# Designing an antibody against a septum formation family protein

The target, a septum formation family protein from Humibacillus xanthopallidus or possibly one domain of it: MLYITVVDCSATHDAEVTLRALLTGTRKWPGDDAVDAAAEARCNAAFASYVGVPFEQSRLETDFYTTDRTGWSAGDRRLICLVYDPDNTSLTRSLRGSHL

The starting antibody Fv: VH: QVQLVESGGGLVKPGGSLRLSCVSSGFVSIRATLSWVRQAPGGGLEWVANIIPKNDKTYYVDSVKGRFTSSRDNTKNSLFLQLNSLRAEDTGIYYCTRSHSKHENWGQGTLVTVSS VL: DVVLTQSPLSLPVILGQPASISCRSSQSLLDSDGDTNLNWFQQRPGQSPRRLIYKLSNRDSGVPERFSGSGSGTDFTLEISRVEAEDVGIYYCMQDLEGLYTFGQGTKVEIK

Folding the sequences together gives this model.
Amino acid sequence: MLYITVVDCSATHDAEVTLRALLTGTRKWPGDDAVDAAAEARCNAAFASYVGVPFEQSRLETDFYTTDRTGWSAGDRRLICLVYDPDNTSLTRSLRGSHL
Amino acid sequence: QVQLVESGGGLVKPGGSLRLSCVSSGFVSIRATLSWVRQAPGGGLEWVANIIPKNDKTYYVDSVKGRFTSSRDNTKNSLFLQLNSLRAEDTGIYYCTRSHSKHENWGQGTLVTVSS
Amino acid sequence: DVVLTQSPLSLPVILGQPASISCRSSQSLLDSDGDTNLNWFQQRPGQSPRRLIYKLSNRDSGVPERFSGSGSGTDFTLEISRVEAEDVGIYYCMQDLEGLYTFGQGTKVEIK
Repeated sequence: MLYITVVDCSATHDAEVTLRALLTGTRKWPGDDAVDAAAEARCNAAFASYVGVPFEQSRLETDFYTTDRTGWSAGDRRLICLVYDPDNTSLTRSLRGSHL
Repeated sequence: QVQLVESGGGLVKPGGSLRLSCVSSGFVSIRATLSWVRQAPGGGLEWVANIIPKNDKTYYVDSVKGRFTSSRDNTKNSLFLQLNSLRAEDTGIYYCTRSHSKHENWGQGTLVTVSS
Repeated sequence: DVVLTQSPLSLPVILGQPASISCRSSQSLLDSDGDTNLNWFQQRPGQSPRRLIYKLSNRDSGVPERFSGSGSGTDFTLEISRVEAEDVGIYYCMQDLEGLYTFGQGTKVEIK
């Protein structure tokens, strides 16, 4: 499990949160593939809004944290979307609006 | 840039063991494929092991099955390769590599020499 | 097991001229999403391998436009439209369709 330390984007950082959201669905675990697909759709939309270009046109990457089967059964629906620059692991400015 | 740094190579006699490590700088997705690739002196590239993230399955080239074991520790951005029962043909530069979505990164490699 | 066979294995080139490397796969590399899982790598002398092309024809970030990939089915080609001195090295095709990935044998590109 990766931990994310939240800091101001003017401080040195290696990733930024683009979205905090809740996934929707029934109590039945939708499966890893379905959860990943839902997260990807939400995070790609958030990426475009945050960065200023669609994911496919950017050199930046996105990733996400989401719940698993155990968490889903316990009511956890959290989604955290991220953006990072694989070419610059010591960011000191925000990637918001960067159009990279 | 993301940097992958391998360590743990060295000179070892046939039948010996080594443990290779690879540490990543920066953010590394838990969805990245992590791999070891080797290159014999004067030779081509050979995939040794793939850790495929979706099912956390690890694939090995036949020549190392039962002798090599790869693992990852996502909390330390680390990838490992345990090399047991080493043979002369295992000699080469061992690279770690990371692939996710549109990006692929390679380390500089660590030399493993298996010789009497 | 997927076997990739490159041709030629040694390719002397003239600066400013085009160059072409072929790769043949023992089986189709087309996946269920419609992507062709054939990639091209460059290894300059003394350096780690670098991906140039992924999924048949997409250039990786920072790869010059003079590199292009094409092909279909089991036959693939990497083209360099105008060879530059920095292009010397060994080029590998690589498949990442499923399971363990594999490389071709490599093609050594040298300036005449």

Numbering runs sequentially along each chain. All structures and binding effects here come from prediction, not from laboratory tests.

The site combines acidic and aromatic target residues: E61, D63, F64 and Y84 on strands, D33, D36 and F55 in helices, and D14, A15 and P86 in loops. The antibody approaches with its heavy-chain N-terminus and its three heavy-chain loops, CDR-H1, CDR-H2 and CDR-H3. Each design modifies the working design, the best so far, and is compared with it.

## CDR-H1 and target D63

Design 1 mutates heavy-chain G to T at position 26, I to E at 30 and R to H at 31. Predicted binding is improved, and this becomes the working design. Where glycine only grazed the target, T26 hydrogen-bonds to target D14 and rests against T89. H31 gives up arginine's salt bridges to target D36 and D63, but hydrogen-bonds to D63 and still lies against F64. E30 makes no lasting contact, while heavy-chain R98 gains a hydrogen bond to target Y84. No single mutation can be credited.

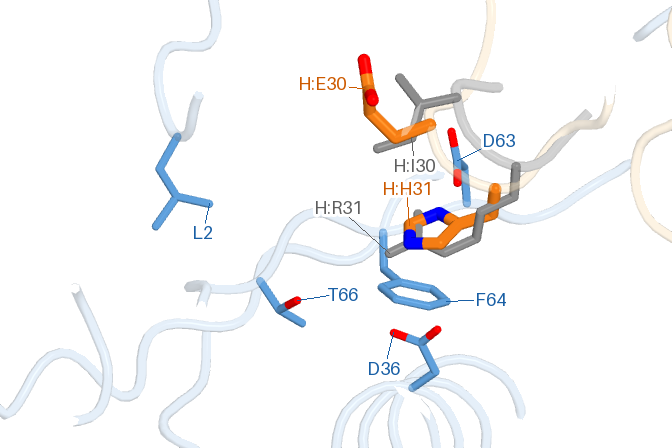
Heavy-chain R31H and I30E near target D36, D63 and F64, with old side chains gray, new ones orange and target residues blue. Dashes in these pictures mark polar contacts in a single prediction; only those that persist from model to model count as bonds in the text.

Design 2 changes heavy-chain S to M at position 29 and S to N at 101. Predicted affinity falls. The serines hydrogen-bonded to target D63 and E61, respectively; neither replacement holds a contact, and the antibody shifts. Small hydroxyl groups probably suit these carboxylates.

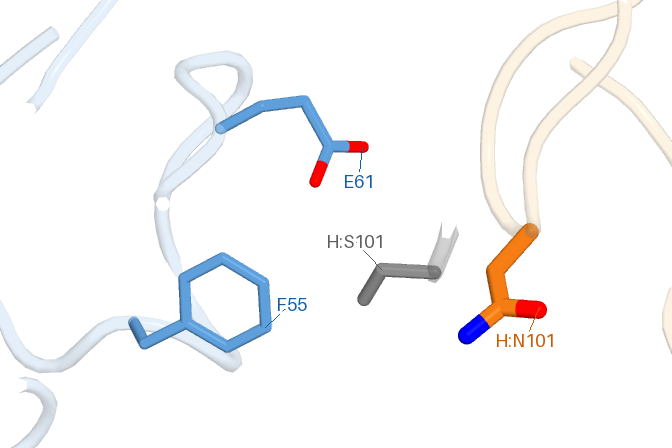
Heavy-chain S101N beside target F55 and E61.

## CDR-H3 and target E61 and Y84

Design 3 introduces heavy-chain R to K at position 98 and S to A at 101, a pair predicted to be damaging. Lysine keeps the charge but loses arginine's hydrogen bond to target Y84, perhaps through shorter reach. Alanine has no hydroxyl to offer target E61.

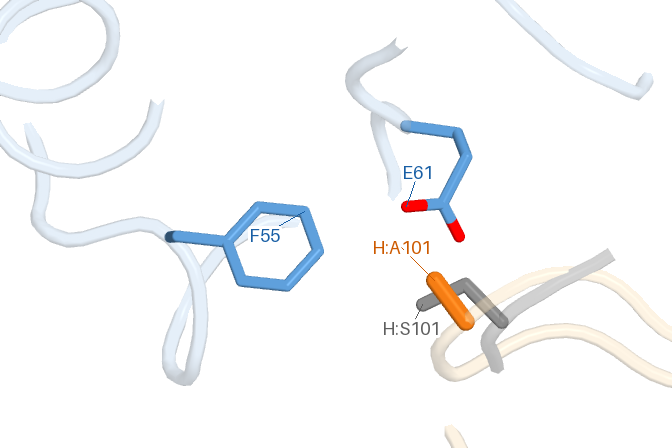
Heavy-chain S101A beside target F55 and E61.

Design 4, heavy-chain H to P at position 100 and S to T at 101, is expected to reduce affinity sharply. H100 lay against target E61, D63 and Y84 and hydrogen-bonded to Y84. Proline cannot donate that bond and constrains the backbone, while threonine adds a branch near E61. The model finds no reliable binding arrangement, so these explanations are inferences.

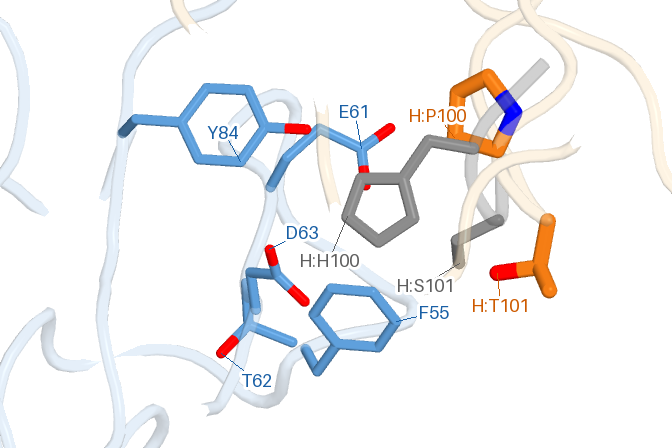
Heavy-chain H100P and S101T near target E61, D63 and Y84.

Design 5 combines heavy-chain H to R at positions 31 and 100 with light-chain Y to D at 101. Predicted binding is greatly reduced, and the antibody cannot be placed with confidence. The tyrosine had no stable target contact, and the starting design accommodated R31. Suspicion therefore falls on R100, which may fit poorly in the histidine's space despite the nearby acids.

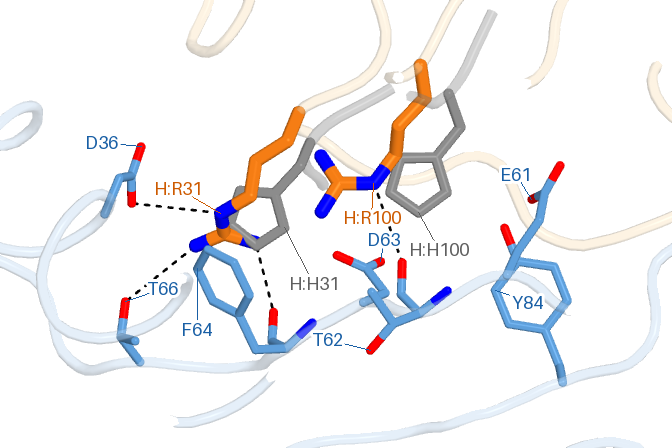
Heavy-chain H100R and H31R near target E61, D63, F64 and Y84.

Design 6 carries heavy-chain P to V at position 53 and H to T at 103, plus light-chain D to S at 96. Predicted affinity rises, and all three are carried forward. T103 retains histidine's hydrogen bond to target E61 and its contact with P86, but drops the bond to the R59 backbone. The other two positions make no steady contact before or after, so the contacts leave the gain unexplained.

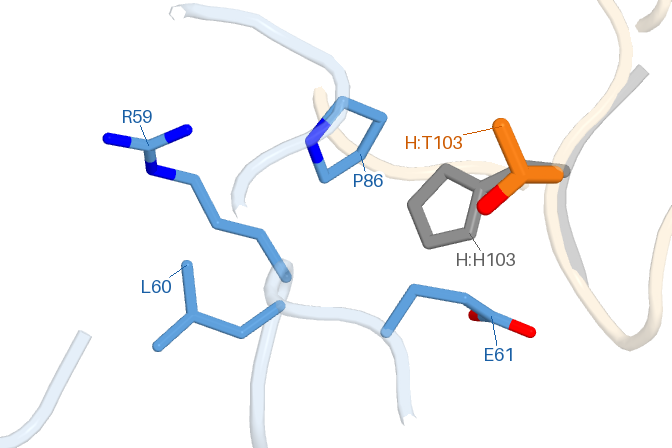
Heavy-chain H103T near target R59, E61 and P86.

Design 7 mutates heavy-chain T to V at position 26, S to F at 101 and K to Y at 102. It is inferior by the score. In a shifted complex, V26 meets target Y84 and P86, F101 meets E40, T62 and F64, and Y102 stays against F55. Gone are the hydrogen bonds from T26 to target D14, from S101 to E61, and from K102 to the backbone of F55, S58 and L60. The new packing apparently cannot replace them.

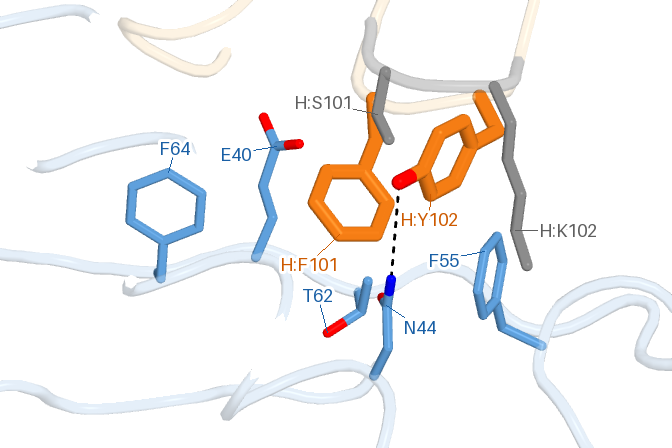
Heavy-chain K102Y and S101F near target E40, F55, T62 and F64, with the old binder laid onto the new pose.

## Both loops along the target's strands

Design 8 changes heavy-chain S to I at position 29, H to R at 100 and T to H at 103. Predicted affinity falls steeply, with no dependable model of the complex. Earlier working designs accommodated H103, so the likelier causes are the loss of the serine hydroxyl at target D63 and of the histidine ring at Y84.

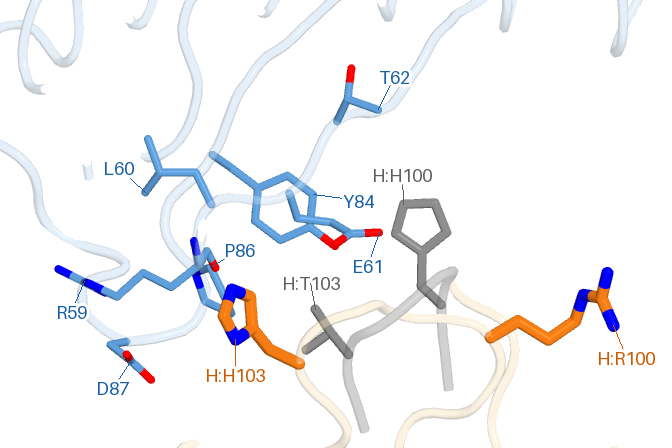
Heavy-chain H100R and T103H near target E61, Y84 and P86, with the variant laid onto the earlier design's pose.

Design 9 makes heavy-chain F to Y at position 27 and K to M at 102, with light-chain S to D at 61. The set is predicted to be severely damaging, and the antibody's placement becomes uncertain. F27 nestled against target D14, A15 and Y84, where an added hydroxyl may not fit. Methionine lacks lysine's amino group for bonding to the target backbone. The light-chain serine only brushed target R59.

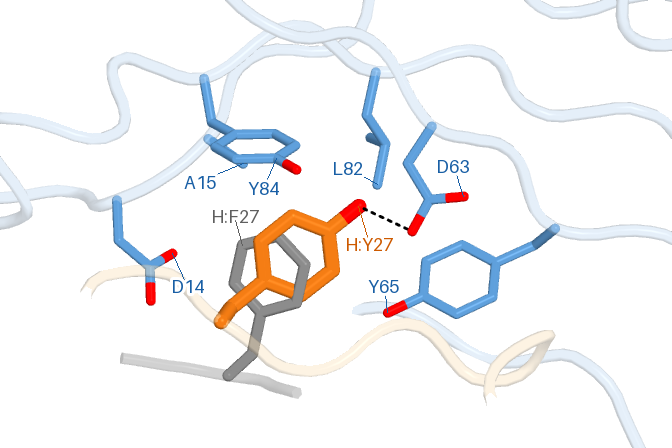
Heavy-chain F27Y among target D14, A15, D63 and Y84.

Design 10 introduces heavy-chain V to E at position 28 and N to L at 105. Predicted binding is greatly improved, making this the working design. Neither position contacts the target steadily, before or after, but their neighbors rearrange. Heavy-chain T26 now hydrogen-bonds to the target P86 backbone, F27 reaches target D63, and Q3 rests on target D87, while heavy-chain Q1 and V2 lose their backbone bonds. The effect is probably indirect, perhaps through loop shape.

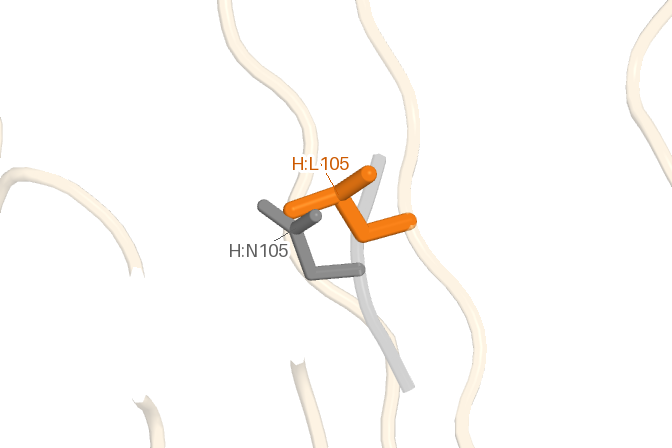
Heavy-chain N105L, with no target residue close enough to draw.

Design 11, heavy-chain F to S at position 27 and S to E at 101, is far inferior by the score. No trustworthy complex emerges. Serine removes the ring that lay against target D14, A15, D63 and Y84, and glutamate would put a negative charge beside target E61. Either could be responsible.

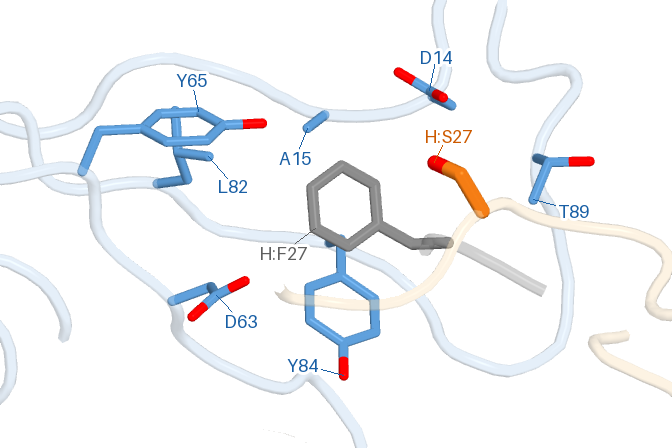
Heavy-chain F27S near target D14, A15, D63 and Y84, with the variant laid onto the earlier design's pose.

Design 12 changes heavy-chain T to S at position 26 and S to Y at 101, and is expected to reduce affinity. S26 keeps a hydroxyl yet loses the bond to the target P86 backbone, suggesting that threonine's methyl helps position it. Y101 contacts target E40, E61 and T62, but hydrogen-bonds to E40 instead of E61.

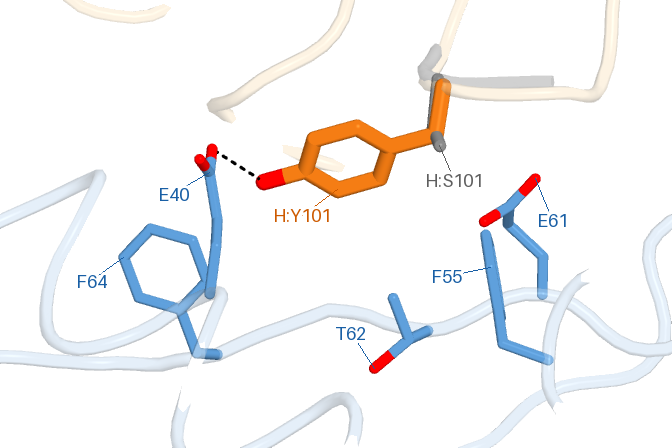
Heavy-chain S101Y near target E40, E61 and T62.

## The heavy-chain loops and the edges of the site

Design 13 combines heavy-chain F to S at position 27 and H to L at 31 with light-chain S to N at 61. Predicted binding is sharply reduced, with no reliable placement. The F27 ring is again missing, and leucine cannot reproduce histidine's hydrogen bond to target D63. The light-chain serine had only skimmed target S58 and R59.

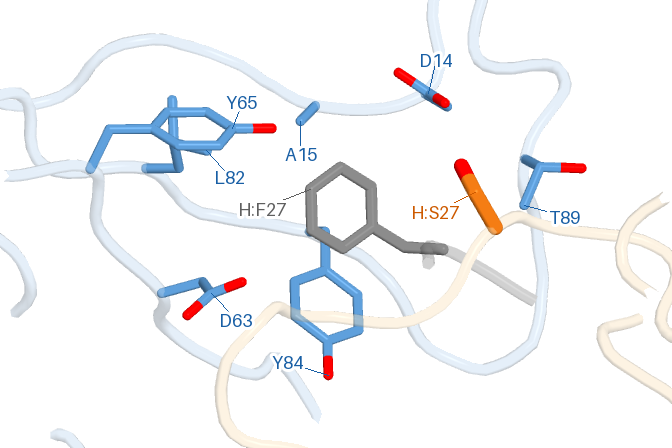
Heavy-chain F27S near target A15, D63 and Y84, with the variant laid onto the earlier design's pose.

Design 14 mutates heavy-chain F to M at position 27 and K to R at 54. Predicted affinity drops substantially. In CDR-H2, R54 keeps lysine's salt bridge to target D36 and adds one to D32. However, M27 holds none of phenylalanine's contacts, the antibody shifts, and heavy-chain T26 and H31 lose their bonds to target P86 and D63. A flexible hydrophobic chain seems a poor substitute for the ring.

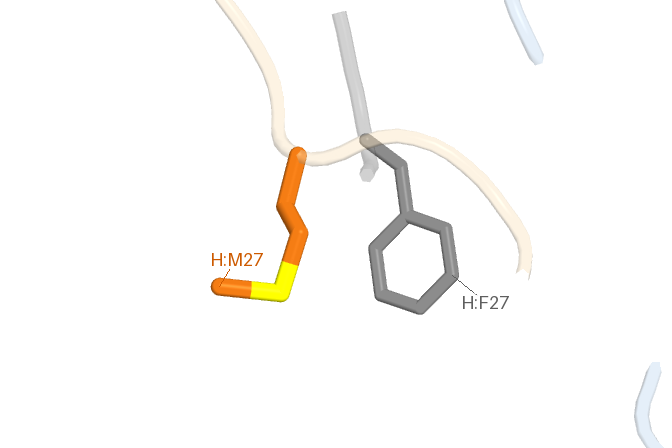
Heavy-chain F27M, with the old binder laid onto the new pose and no target residue close enough to draw.

Design 15 pairs heavy-chain T to S at position 26 with R to K at 98, and is predicted to be damaging. Both mutations look conservative, yet S26 again loses the hydrogen bond to the target P86 backbone, and K98 the one to target Y84.

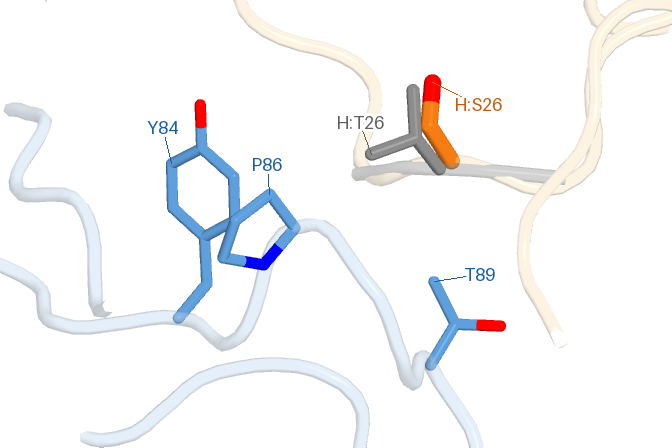
Heavy-chain T26S near target Y84, P86 and T89.

Design 16 carries heavy-chain K to H at position 54 and H to L at 100, plus light-chain S to N at 61. It is far inferior by the score. H54 loses the salt bridge to target D36. L100 still touches target E61 and Y84 but cannot hydrogen-bond, and heavy-chain R98 also lets go of Y84. Light-chain N61 gains a bond to the target R59 backbone, apparently too little to compensate.

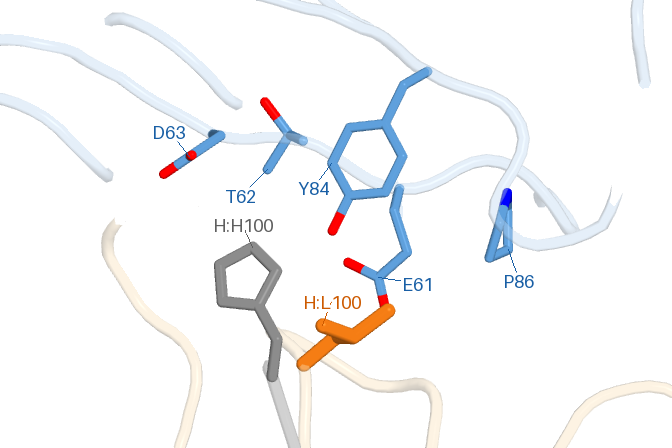
Heavy-chain H100L near target E61, D63 and Y84.

Design 17 changes heavy-chain S to Y at position 29 and R to K at 98. Predicted binding is greatly reduced, and the model settles on no convincing complex. Other designs with K98 lost less ground, which suggests that bulky tyrosine fits badly where serine bonded to target D63.

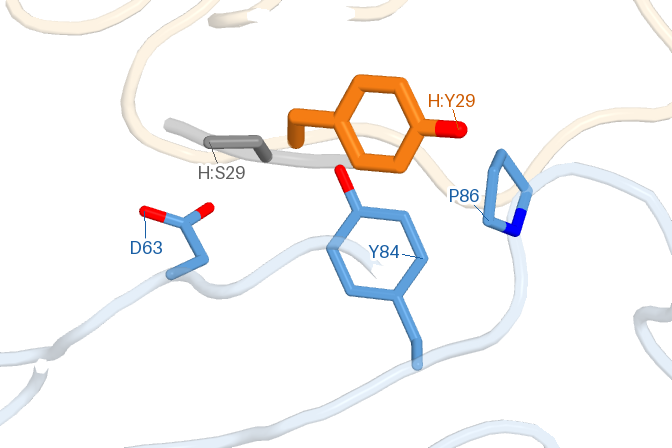
Heavy-chain S29Y near target D63, Y84 and P86.

## What this target wants from a binder

The best overall is design 10, with a confidently modelled interface and far better predicted binding than the start. It retains the mutations of designs 1 and 6.

Its sequence: VH: QVQLVESGGGLVKPGGSLRLSCVSSTFESEHATLSWVRQAPGGGLEWVANIIVKNDKTYYVDSVKGRFTSSRDNTKNSLFLQLNSLRAEDTGIYYCTRSHSKTELWGQGTLVTVSS VL: DVVLTQSPLSLPVILGQPASISCRSSQSLLDSDGDTNLNWFQQRPGQSPRRLIYKLSNRDSGVPERFSGSGSGTDFTLEISRVEAEDVGIYYCMQSLEGLYTFGQGTKVEIK

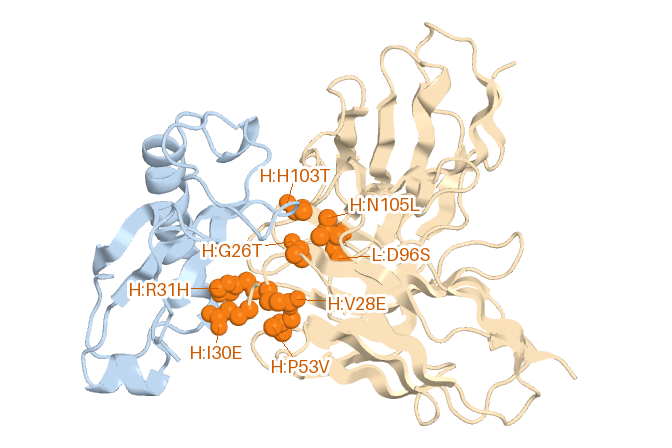
The final complex, with the target pale blue, the binder pale orange and side chains that differ from the start as orange spheres.

The predictions favor an interface carried by the heavy chain. In CDR-H1, they favor phenylalanine at 27 against target A15 and Y84, threonine at 26 beside the P86 backbone, and compact hydrogen-bond donors, S29 and H31, facing D63. In CDR-H3, they favor R98 and H100 bonding to target Y84, small hydroxyl side chains at 101 and 103 for E61, and K102 reaching the backbone of F55, S58 and L60. In CDR-H2, K54 supplies a positive charge for target D36. E28 and L105 are favored as a pair, though neither holds a target contact.

The predictions argue against replacing F27 or H100, enlarging S29 or S101, and trading established hydrogen bonds for bulk. Extra positive charge is no guarantee, even on this acidic surface. Because every design changes several residues together, these preferences remain inferences from recurring patterns.